Researcher: The target is a DUF1722 domain-containing protein from Paenibacillus: MNKHDNPSQRHKLSDIRRSTEQLWAGVKYDIMARGYRYYKEITTQFGQAESLADYEQIRVALSDIQHRIPYSQAGLRTSMQHMWGYVSKKVSQEERAHYEALTQGWQHIPYREAHYSASYLPEAFLPVVQWLALIADQYKVSYLQNTFKYGFLGRTSR

The starting design is a 74-residue minibinder: MSYVENLFKALGLDPDDEDAVFYEEELYGDYGDALEAEGVTTKAQLIAFLRRRIAAGDPEAYMLRRVIEFLEAQ

Co-folded model of the target and the binder:
């Protein structure tokens, strides 16, 4: 393929890169909740991406993971820890204690149950995710508000 | 507000620049505490911080490079 330095082609590449990175920001923690290795696979693809086709492949991979790969216990715990970091300095002591209470039972869940569903959260994690969504709205943490629009509670969440 | 928001403002980054807003948000959750702890207040210090994270194998290295490119273009 002959590569020409065409302003329209530079705009198309820049546009798809920006929109793909913004999409990734919104689905990152949902994908991490399915397994840290899937998060790493996507970040590796971003590190290697150079062309329009590379970004289209990333978009395909994001959709494929979200539709096919079940949530996992290890992934959910890791992802919640990252999301908690967005609000942990904003919340009251009472709210912090509530988060700790909602997550306390996780250490007693047997690890042999590795995967649940690609489509919905397991009951053990639903209360903390729902609560974090309310906290994100209360403290106006836009990154998490977007996270809950594009994953976990899906497009039907409000 | 956040350390990163105040840092970007101090660096003169335009709050209406979509890239500035996006990169501020990308740094906010995972990097804000570390930036504050190191007392990062200048563009050069921020770029040096980002370069150290990249050298250490940060999984988001591609994004940190984007932030560096953005800062250097300002």
């Amino acid at each position: 393929m002959n590569k020409h330095d065409n302003p329209s082609q530079r705009h198309k590449l820049s546009d798809i890169r920006r929109s793909t990175e913004q999409l990734w920001a919104g689905v990152k923690y949902d994908i991490m909740a399915r397994g840290y290795r899937y998060y790493k696979e996507i970040t590796t693809q971003f590190g290697q991406a150079e062309s329009l086709a590379d970004y289209e492949q990333i978009r395909v991979a994001l959709s494929d993971i979200q539709h096919r790969i079940p949530y996992s216990q290890a992934g959910l715990r890791t992802s919640m820890q990252h999301m908690w970091g967005y609000v942990s300095k904003k919340v009251s002591q009472e709210e912090r204690a509530h988060y700790e209470a909602l997550t306390q039972g996780w250490q007693h869940i047997p690890y042999r149950e590795a995967h649940y569903s690609a489509s919905y959260l397991p009951e053990a994690f639903l209360p903390v995710v729902q609560w974090l969504a309310l906290i994100a709205d209360q403290y106006k943490v836009s990154y998490l508000q977007n996270t809950f629009k594009y994953g976990f509670l899906g497009r039907t969440s409000r | 507000m956040s350390y990163v928001e105040n840092l970007f403002k101090a660096l003169g980054l335009d709050p209406d620049d979509e890239d500035a807003v996006f990169y501020e948000e990308e740094l906010y959750g995972d990097y804000g505490d570390a930036l504050e702890a190191e007392g990062v207040t200048t563009k050069a210090q921020l770029i040096a911080f980002l370069r150290r994270r990249i050298a250490a194998g940060d999984p988001e290295a591609y994004m940190l490079r984007r932030v560096i490119e953005f800062l250097e273009a300002q």

How does it sit?

Modeller: Binder helix 2 lies across several target helices, with Asp19, Glu26 and Asp33 forming salt bridges to target Arg18, Lys28 and Lys89. A binder loop meets target Tyr39 and Lys40, and helix 4 reaches target Glu21 and Phe46. All structures and binding effects here are model predictions, and experiments could show otherwise.

Researcher: The first mutant has Tyr23→Trp and Glu25→Gln. Tyr23 has no steady contact, while Glu25 hydrogen-bonds to target Ser142 and rests against Tyr143. Is predicted binding tighter, looser or the same?

Modeller: Tighter, so this becomes the baseline. Trp23 lies against target Glu21, and Gln25 keeps the Ser142 bond but loses the Tyr143 packing. The larger ring may add buried surface, though either mutation could be responsible.

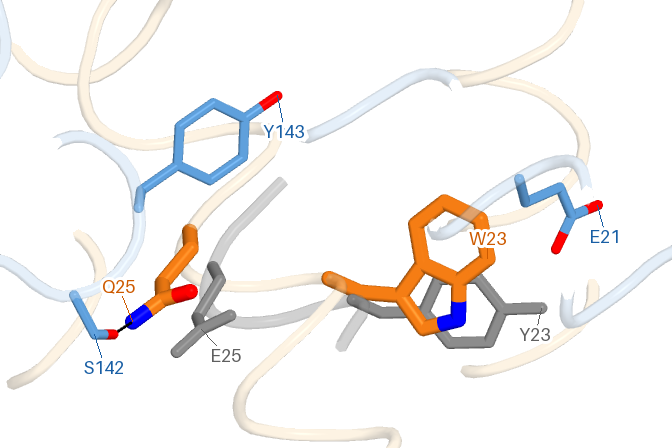
Glu25→Gln and Tyr23→Trp near target Glu21, Ser142 and Tyr143, with old side chains gray, new ones orange and target residues blue. Throughout, dashed lines are the polar contacts of just the one model drawn; the text counts only contacts that most of the models share.

Researcher: Glu18 pairs with target Arg18. Glu60 pairs with target Lys28 and both hydrogen-bonds to and leans on Tyr39. Are Glu18→Val and Glu60→Lys expected to improve binding?

Modeller: No, predicted binding is far worse, and the baseline stays. Val18 has no steady contact, and Lys60 puts a positive charge near target Lys28. Losing two salt bridges and adding repulsion probably explains it.

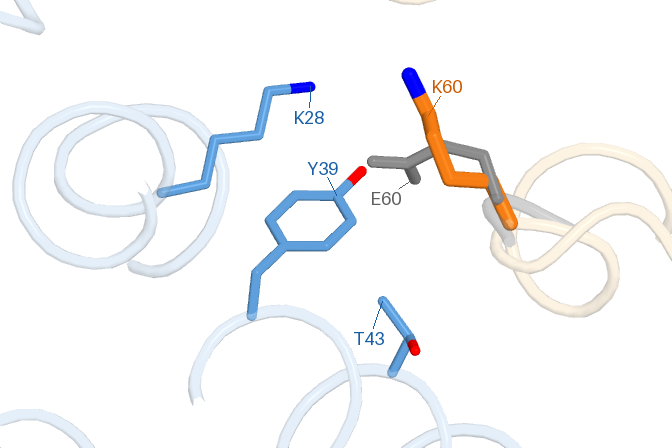
Glu60→Lys beside target Lys28, Tyr39 and Thr43.

Researcher: Phe22 covers target Glu21, Gln22 and Ala25. Tyr28 touches target Tyr86 and Lys90 and bonds to the Tyr86 backbone. What's the likely effect of Phe22→Leu with Tyr28→Met?

Modeller: A predicted gain, and both are carried forward. Leu22 touches target Gln22, and Met28 touches Tyr86. Slimmer hydrophobic side chains may seat the helix better, but the contacts, which shrink, don't explain the gain.

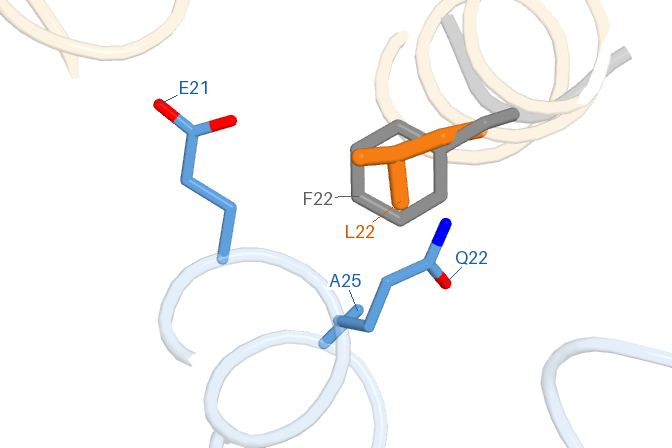
Phe22→Leu beside target Glu21, Gln22 and Ala25.

Researcher: Ser2 grazes target Lys90, and Pro59, in the loop, rests on target Lys40. What's the predicted verdict on Ser2→Asp with Pro59→Val?

Modeller: Tighter, making a new baseline. Asp2 still only grazes target Lys90, while Val59 meets both Tyr39 and Lys40. Broader hydrophobic contact may help, as may the added negative charge.

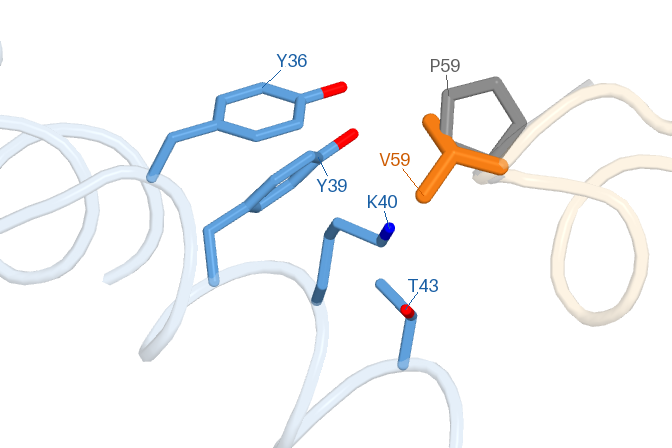
Pro59→Val beside target Tyr36, Tyr39, Lys40 and Thr43.

Researcher: Glu5, in helix 1, pairs with target Lys90, and Trp23 lies on target Glu21. Should Glu5→Ile with Trp23→Tyr stick better in the model?

Modeller: No, predicted binding is worse, so neither is kept. Ile5 cannot form the salt bridge, and the smaller Tyr23 only brushes target Glu21. Either loss could matter.

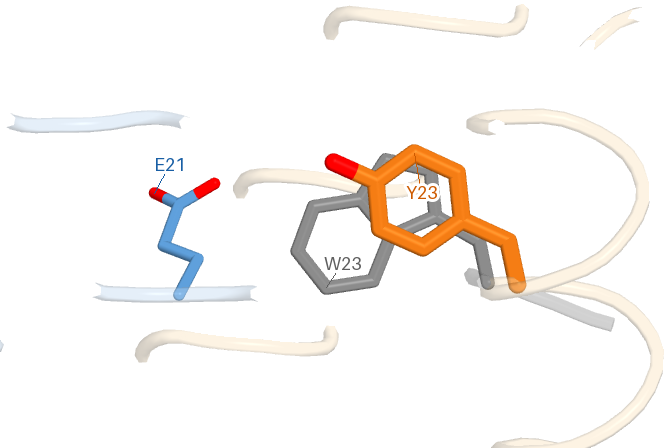
Trp23→Tyr beside target Glu21.

Researcher: Asp19 pairs with target Arg18. In this baseline, Gln25 bonds to target Ser142, touches Tyr143 and has a backbone hydrogen bond with Tyr86. What should I expect from Asp19→Glu and Gln25→Thr?

Modeller: A predicted loss, leaving the baseline unchanged. Glu19 keeps its salt bridge, but Thr25 loses the bond to target Ser142, perhaps because it is too short.

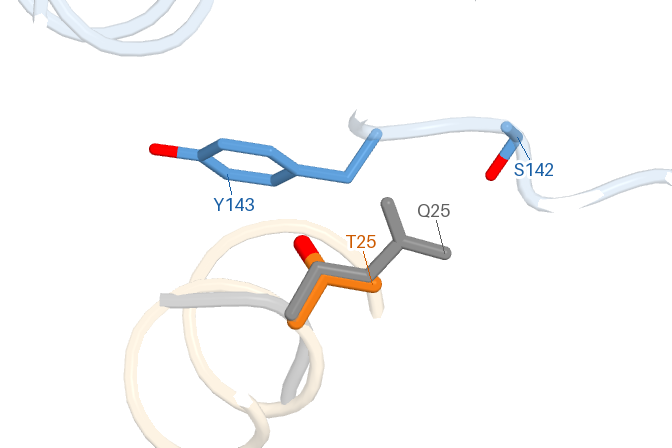
Gln25→Thr beside target Ser142 and Tyr143.

Researcher: Glu26 pairs with target Lys28 and both bonds to and packs against Tyr143. Met28 rests on target Tyr86. Are Glu26→His and Met28→Ser predicted to tighten or loosen binding?

Modeller: To loosen it, so both are dropped. His26 only skims target Lys28 and Tyr143, and Ser28 has no steady contact. Giving up a charge pair and hydrophobic cover plausibly costs binding.

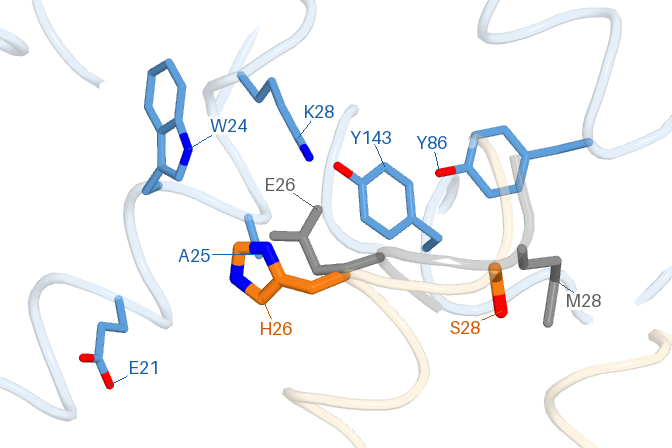
Glu26→His and Met28→Ser near target Lys28, Tyr86 and Tyr143.

Researcher: Glu36 pairs with target Lys89, and Glu60 holds target Lys28 and Tyr39. Does Glu36→Asp with Glu60→Lys improve predicted binding?

Modeller: No, it comes out far worse, and the baseline stands. The shorter Asp36 loses its partner, and Lys60 again faces target Lys28. Both mutants with Lys60 fare badly, which suggests repulsion, though each also loses another salt bridge.

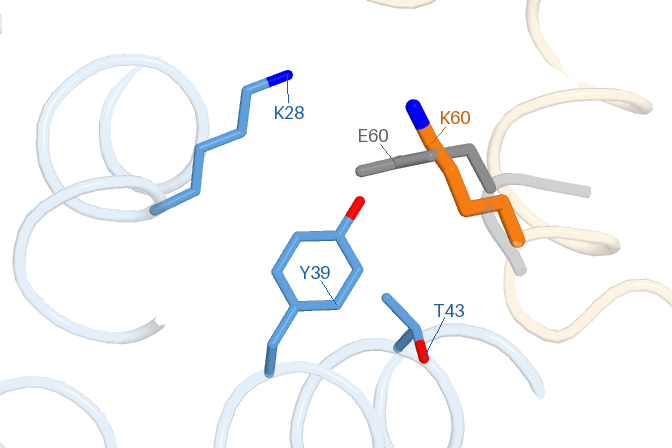
Glu60→Lys near target Lys28, Tyr39 and Thr43.

Researcher: Glu26 and Glu60 both pair with target Lys28. What's the likely effect of Glu26→Gln with Glu60→Asn?

Modeller: A large predicted loss, so neither stays. Gln26 hydrogen-bonds to target Lys28 but lets go of Tyr143, while Asn60 only brushes Tyr39 and Thr43. Neutral amides seem poor substitutes for the acids around this lysine.

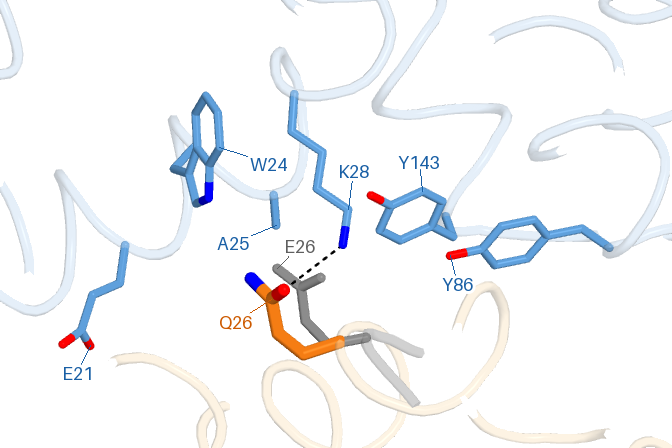
Glu26→Gln near target Lys28, Tyr86 and Tyr143.

Researcher: Gln25 bonds to target Ser142, and Glu26 to target Lys28 and Tyr143. What's the model's verdict on Gln25→Ala with Glu26→Asn?

Modeller: Looser predicted binding, and the baseline holds. Ala25 keeps the backbone bond with target Tyr86 and the Tyr143 contact, but cannot bond to Ser142. Asn26 has only a hydrogen bond to target Lys28. The thinner polar network is the likely cause.

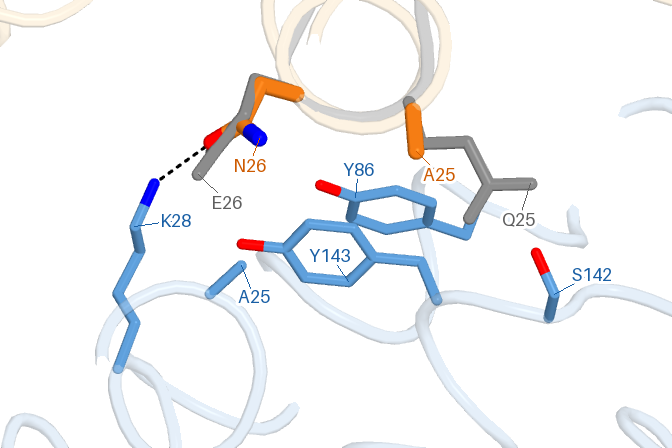
Glu26→Asn and Gln25→Ala near target Lys28, Ser142 and Tyr143.

Researcher: Met28 touches target Tyr86. Tyr62, in helix 4, bonds to target Glu21 and lies against it, Phe46 and Gly47. Are Met28→Phe and Tyr62→Leu expected to help binding?

Modeller: No, the prediction is far worse, and both are discarded. The mutant has no reliable placement on the target, so its contacts are unknown. Leucine lacks tyrosine's ring and hydroxyl, which may matter, but Phe28 could contribute.

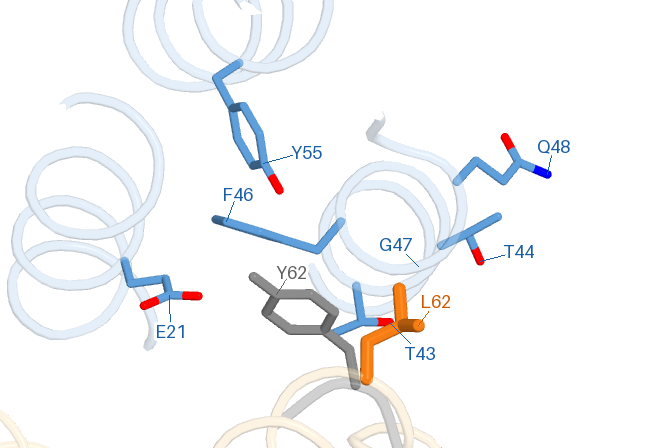
Tyr62→Leu, overlaid on the baseline's pose, near target Glu21, Phe46 and Gly47.

Researcher: Glu26 holds target Lys28 and Tyr143, while Glu69 just brushes target Arg17. What's the likely effect of Glu26→Leu with Glu69→Lys?

Modeller: A predicted loss, so the baseline remains. Leu26 only grazes target Lys28, Tyr86 and Tyr143, and Lys69 has no steady partner. A hydrophobic side chain apparently cannot replace the polar bonds at 26.

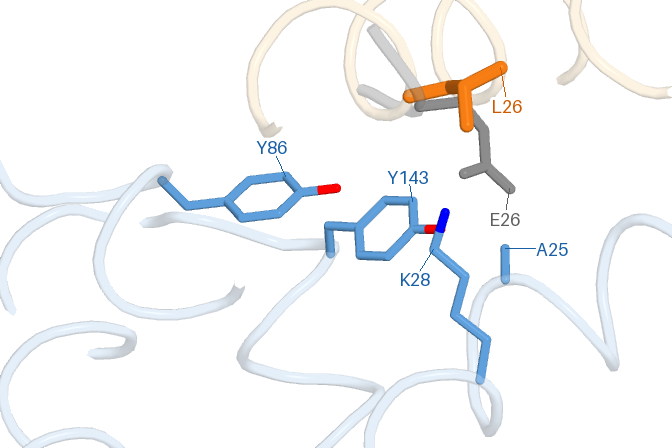
Glu26→Leu beside target Ala25, Lys28, Tyr86 and Tyr143.

Researcher: Leu22 now rests on target Glu21 and Gln22, and Gln25 meets target Tyr86, Ser142 and Tyr143. Is Leu22→Ile with Gln25→Glu predicted to be tighter or looser?

Modeller: Much looser, and neither is kept. Glu25 retains all those contacts, while Ile22 hardly reaches target Gln22. Isoleucine branches close to the backbone and may fit poorly, though the new charge could also count.

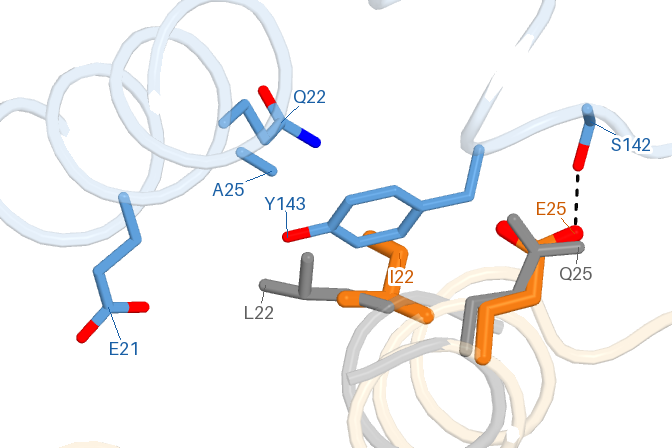
Gln25→Glu and Leu22→Ile near target Glu21, Gln22, Ser142 and Tyr143.

Researcher: Asp2 grazes target Lys90, and Tyr62 meets target Glu21, Phe46 and Gly47. Does Asp2→Glu with Tyr62→Trp improve predicted binding?

Modeller: No, it worsens it, and the baseline stays. Glu2 has no steady contact. Trp62 packs against target Glu21, Trp24, Thr43 and Phe46 but loses the hydrogen bond to Glu21. Extra bulk may not make up for the missing hydroxyl.

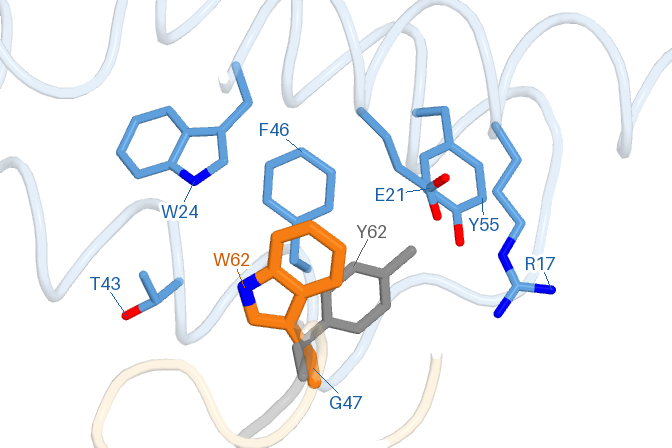
Tyr62→Trp near target Glu21, Trp24, Thr43 and Phe46.

Researcher: Trp23 and Tyr62 both lie against target Glu21. What's the likely effect of Trp23→Ala with Tyr62→Ala?

Modeller: A large predicted loss, so both are dropped. The model finds no dependable binding arrangement. Removing both rings probably strips away much of the packing, but their shares cannot be separated.

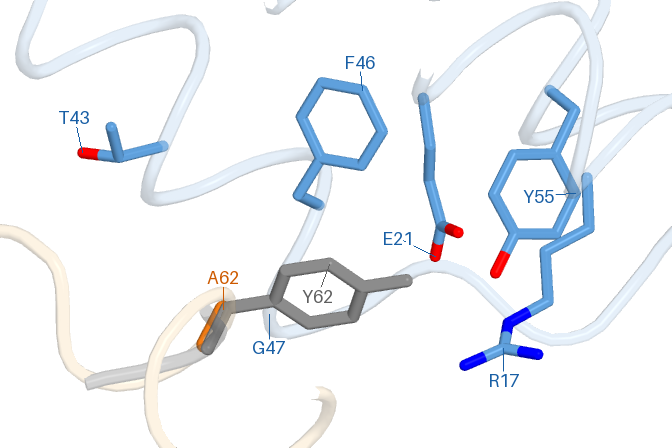
Tyr62→Ala near target Glu21, Phe46 and Gly47.

Researcher: Gln25 bonds to target Ser142, and Glu26 to target Lys28 and Tyr143. What's the predicted verdict on Gln25→Glu with Glu26→Ala?

Modeller: Looser, with the baseline unchanged. Glu25 keeps its contacts and presses against target Ser142, but Ala26 merely skims Tyr86 and Tyr143. An acid one position over evidently doesn't restore the salt bridge to target Lys28.

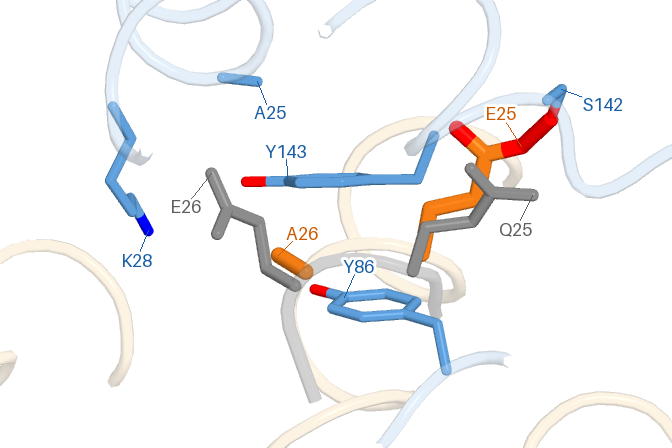
Gln25→Glu and Glu26→Ala near target Lys28, Ser142 and Tyr143.

Researcher: Leu22 touches target Glu21 and Gln22. Arg66 pairs with target Glu21 and packs against it and Arg17, despite the latter's like charge. Should Leu22→Ile with Arg66→Ala stick better in the model?

Modeller: No, predicted binding is far worse, and neither stays. No trustworthy pose emerges. Alanine cannot form the salt bridge, but Ile22 appears in another large loss, so Arg66's role is uncertain.

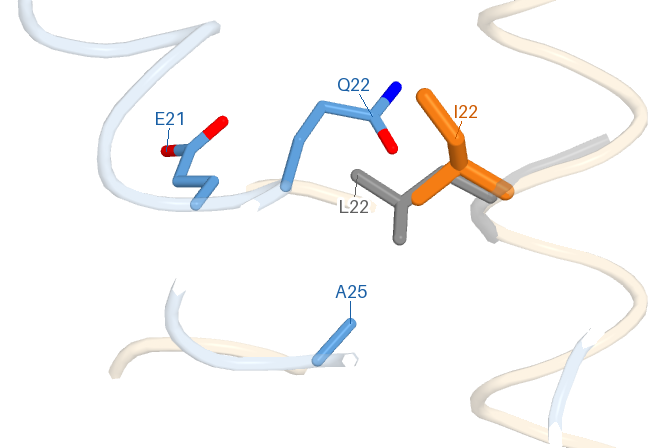
Leu22→Ile, overlaid on the baseline's pose, near target Glu21, Gln22 and Ala25.

Researcher: Gln25 meets target Tyr86, Ser142 and Tyr143, and Glu26 holds target Lys28 and Tyr143. What's the likely effect of Gln25→Met with Glu26→Asp?

Modeller: A large predicted loss, so the baseline stands. The binder shifts, with Met25 only touching target Tyr143 and Asp26 only hydrogen-bonding to it. Aspartate keeps the charge but loses target Lys28, suggesting that reach matters too.

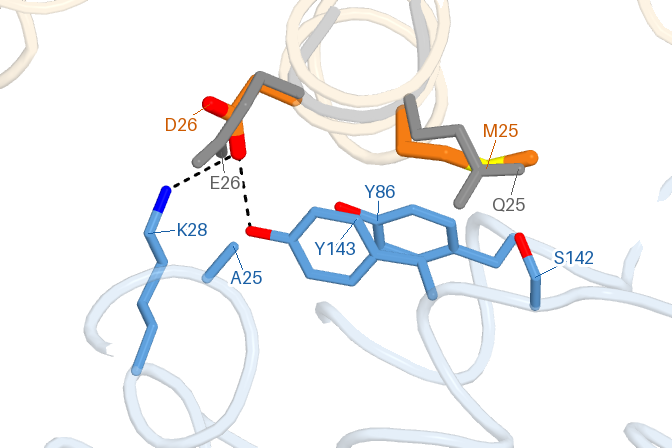
Glu26→Asp and Gln25→Met near target Lys28, Ser142 and Tyr143.

Researcher: Which design is best overall?

Modeller: The one carrying Ser2→Asp, Phe22→Leu, Tyr23→Trp, Glu25→Gln, Tyr28→Met and Pro59→Val. It is predicted to bind far better than the start, with a confidently modelled interface.

Its sequence is: MDYVENLFKALGLDPDDEDAVLWEQELMGDYGDALEAEGVTTKAQLIAFLRRRIAAGDVEAYMLRRVIEFLEAQ

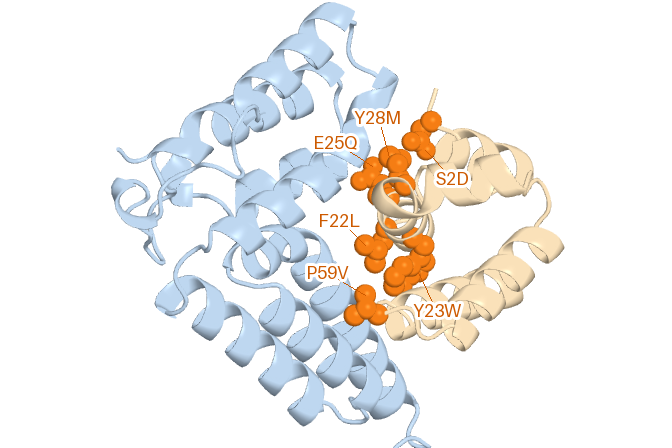
The final complex, with the target pale blue, the binder pale orange and side chains that differ from the start as orange spheres.

Researcher: What does this target want from a binder?

Modeller: The predictions favor acids facing its basic residues, above all binder Glu26 and Glu60 around target Lys28. Binder Glu5, Asp19, Asp33 and Glu36 add salt bridges to target Lys90, Arg18 and Lys89. Around target Glu21, they favor binder Trp23 for packing, Tyr62 for its ring and hydroxyl, and possibly Arg66 for charge. Binder Gln25 offers a neutral hydrogen bond to target Ser142, while binder Leu22, Met28 and Val59 supply moderate hydrophobic bulk.

On the binder, they argue against lysine at 60, isoleucine at 22, and neutralizing or shortening Glu26 or replacing Tyr62. Every mutation comes paired with another, so these preferences remain inferences.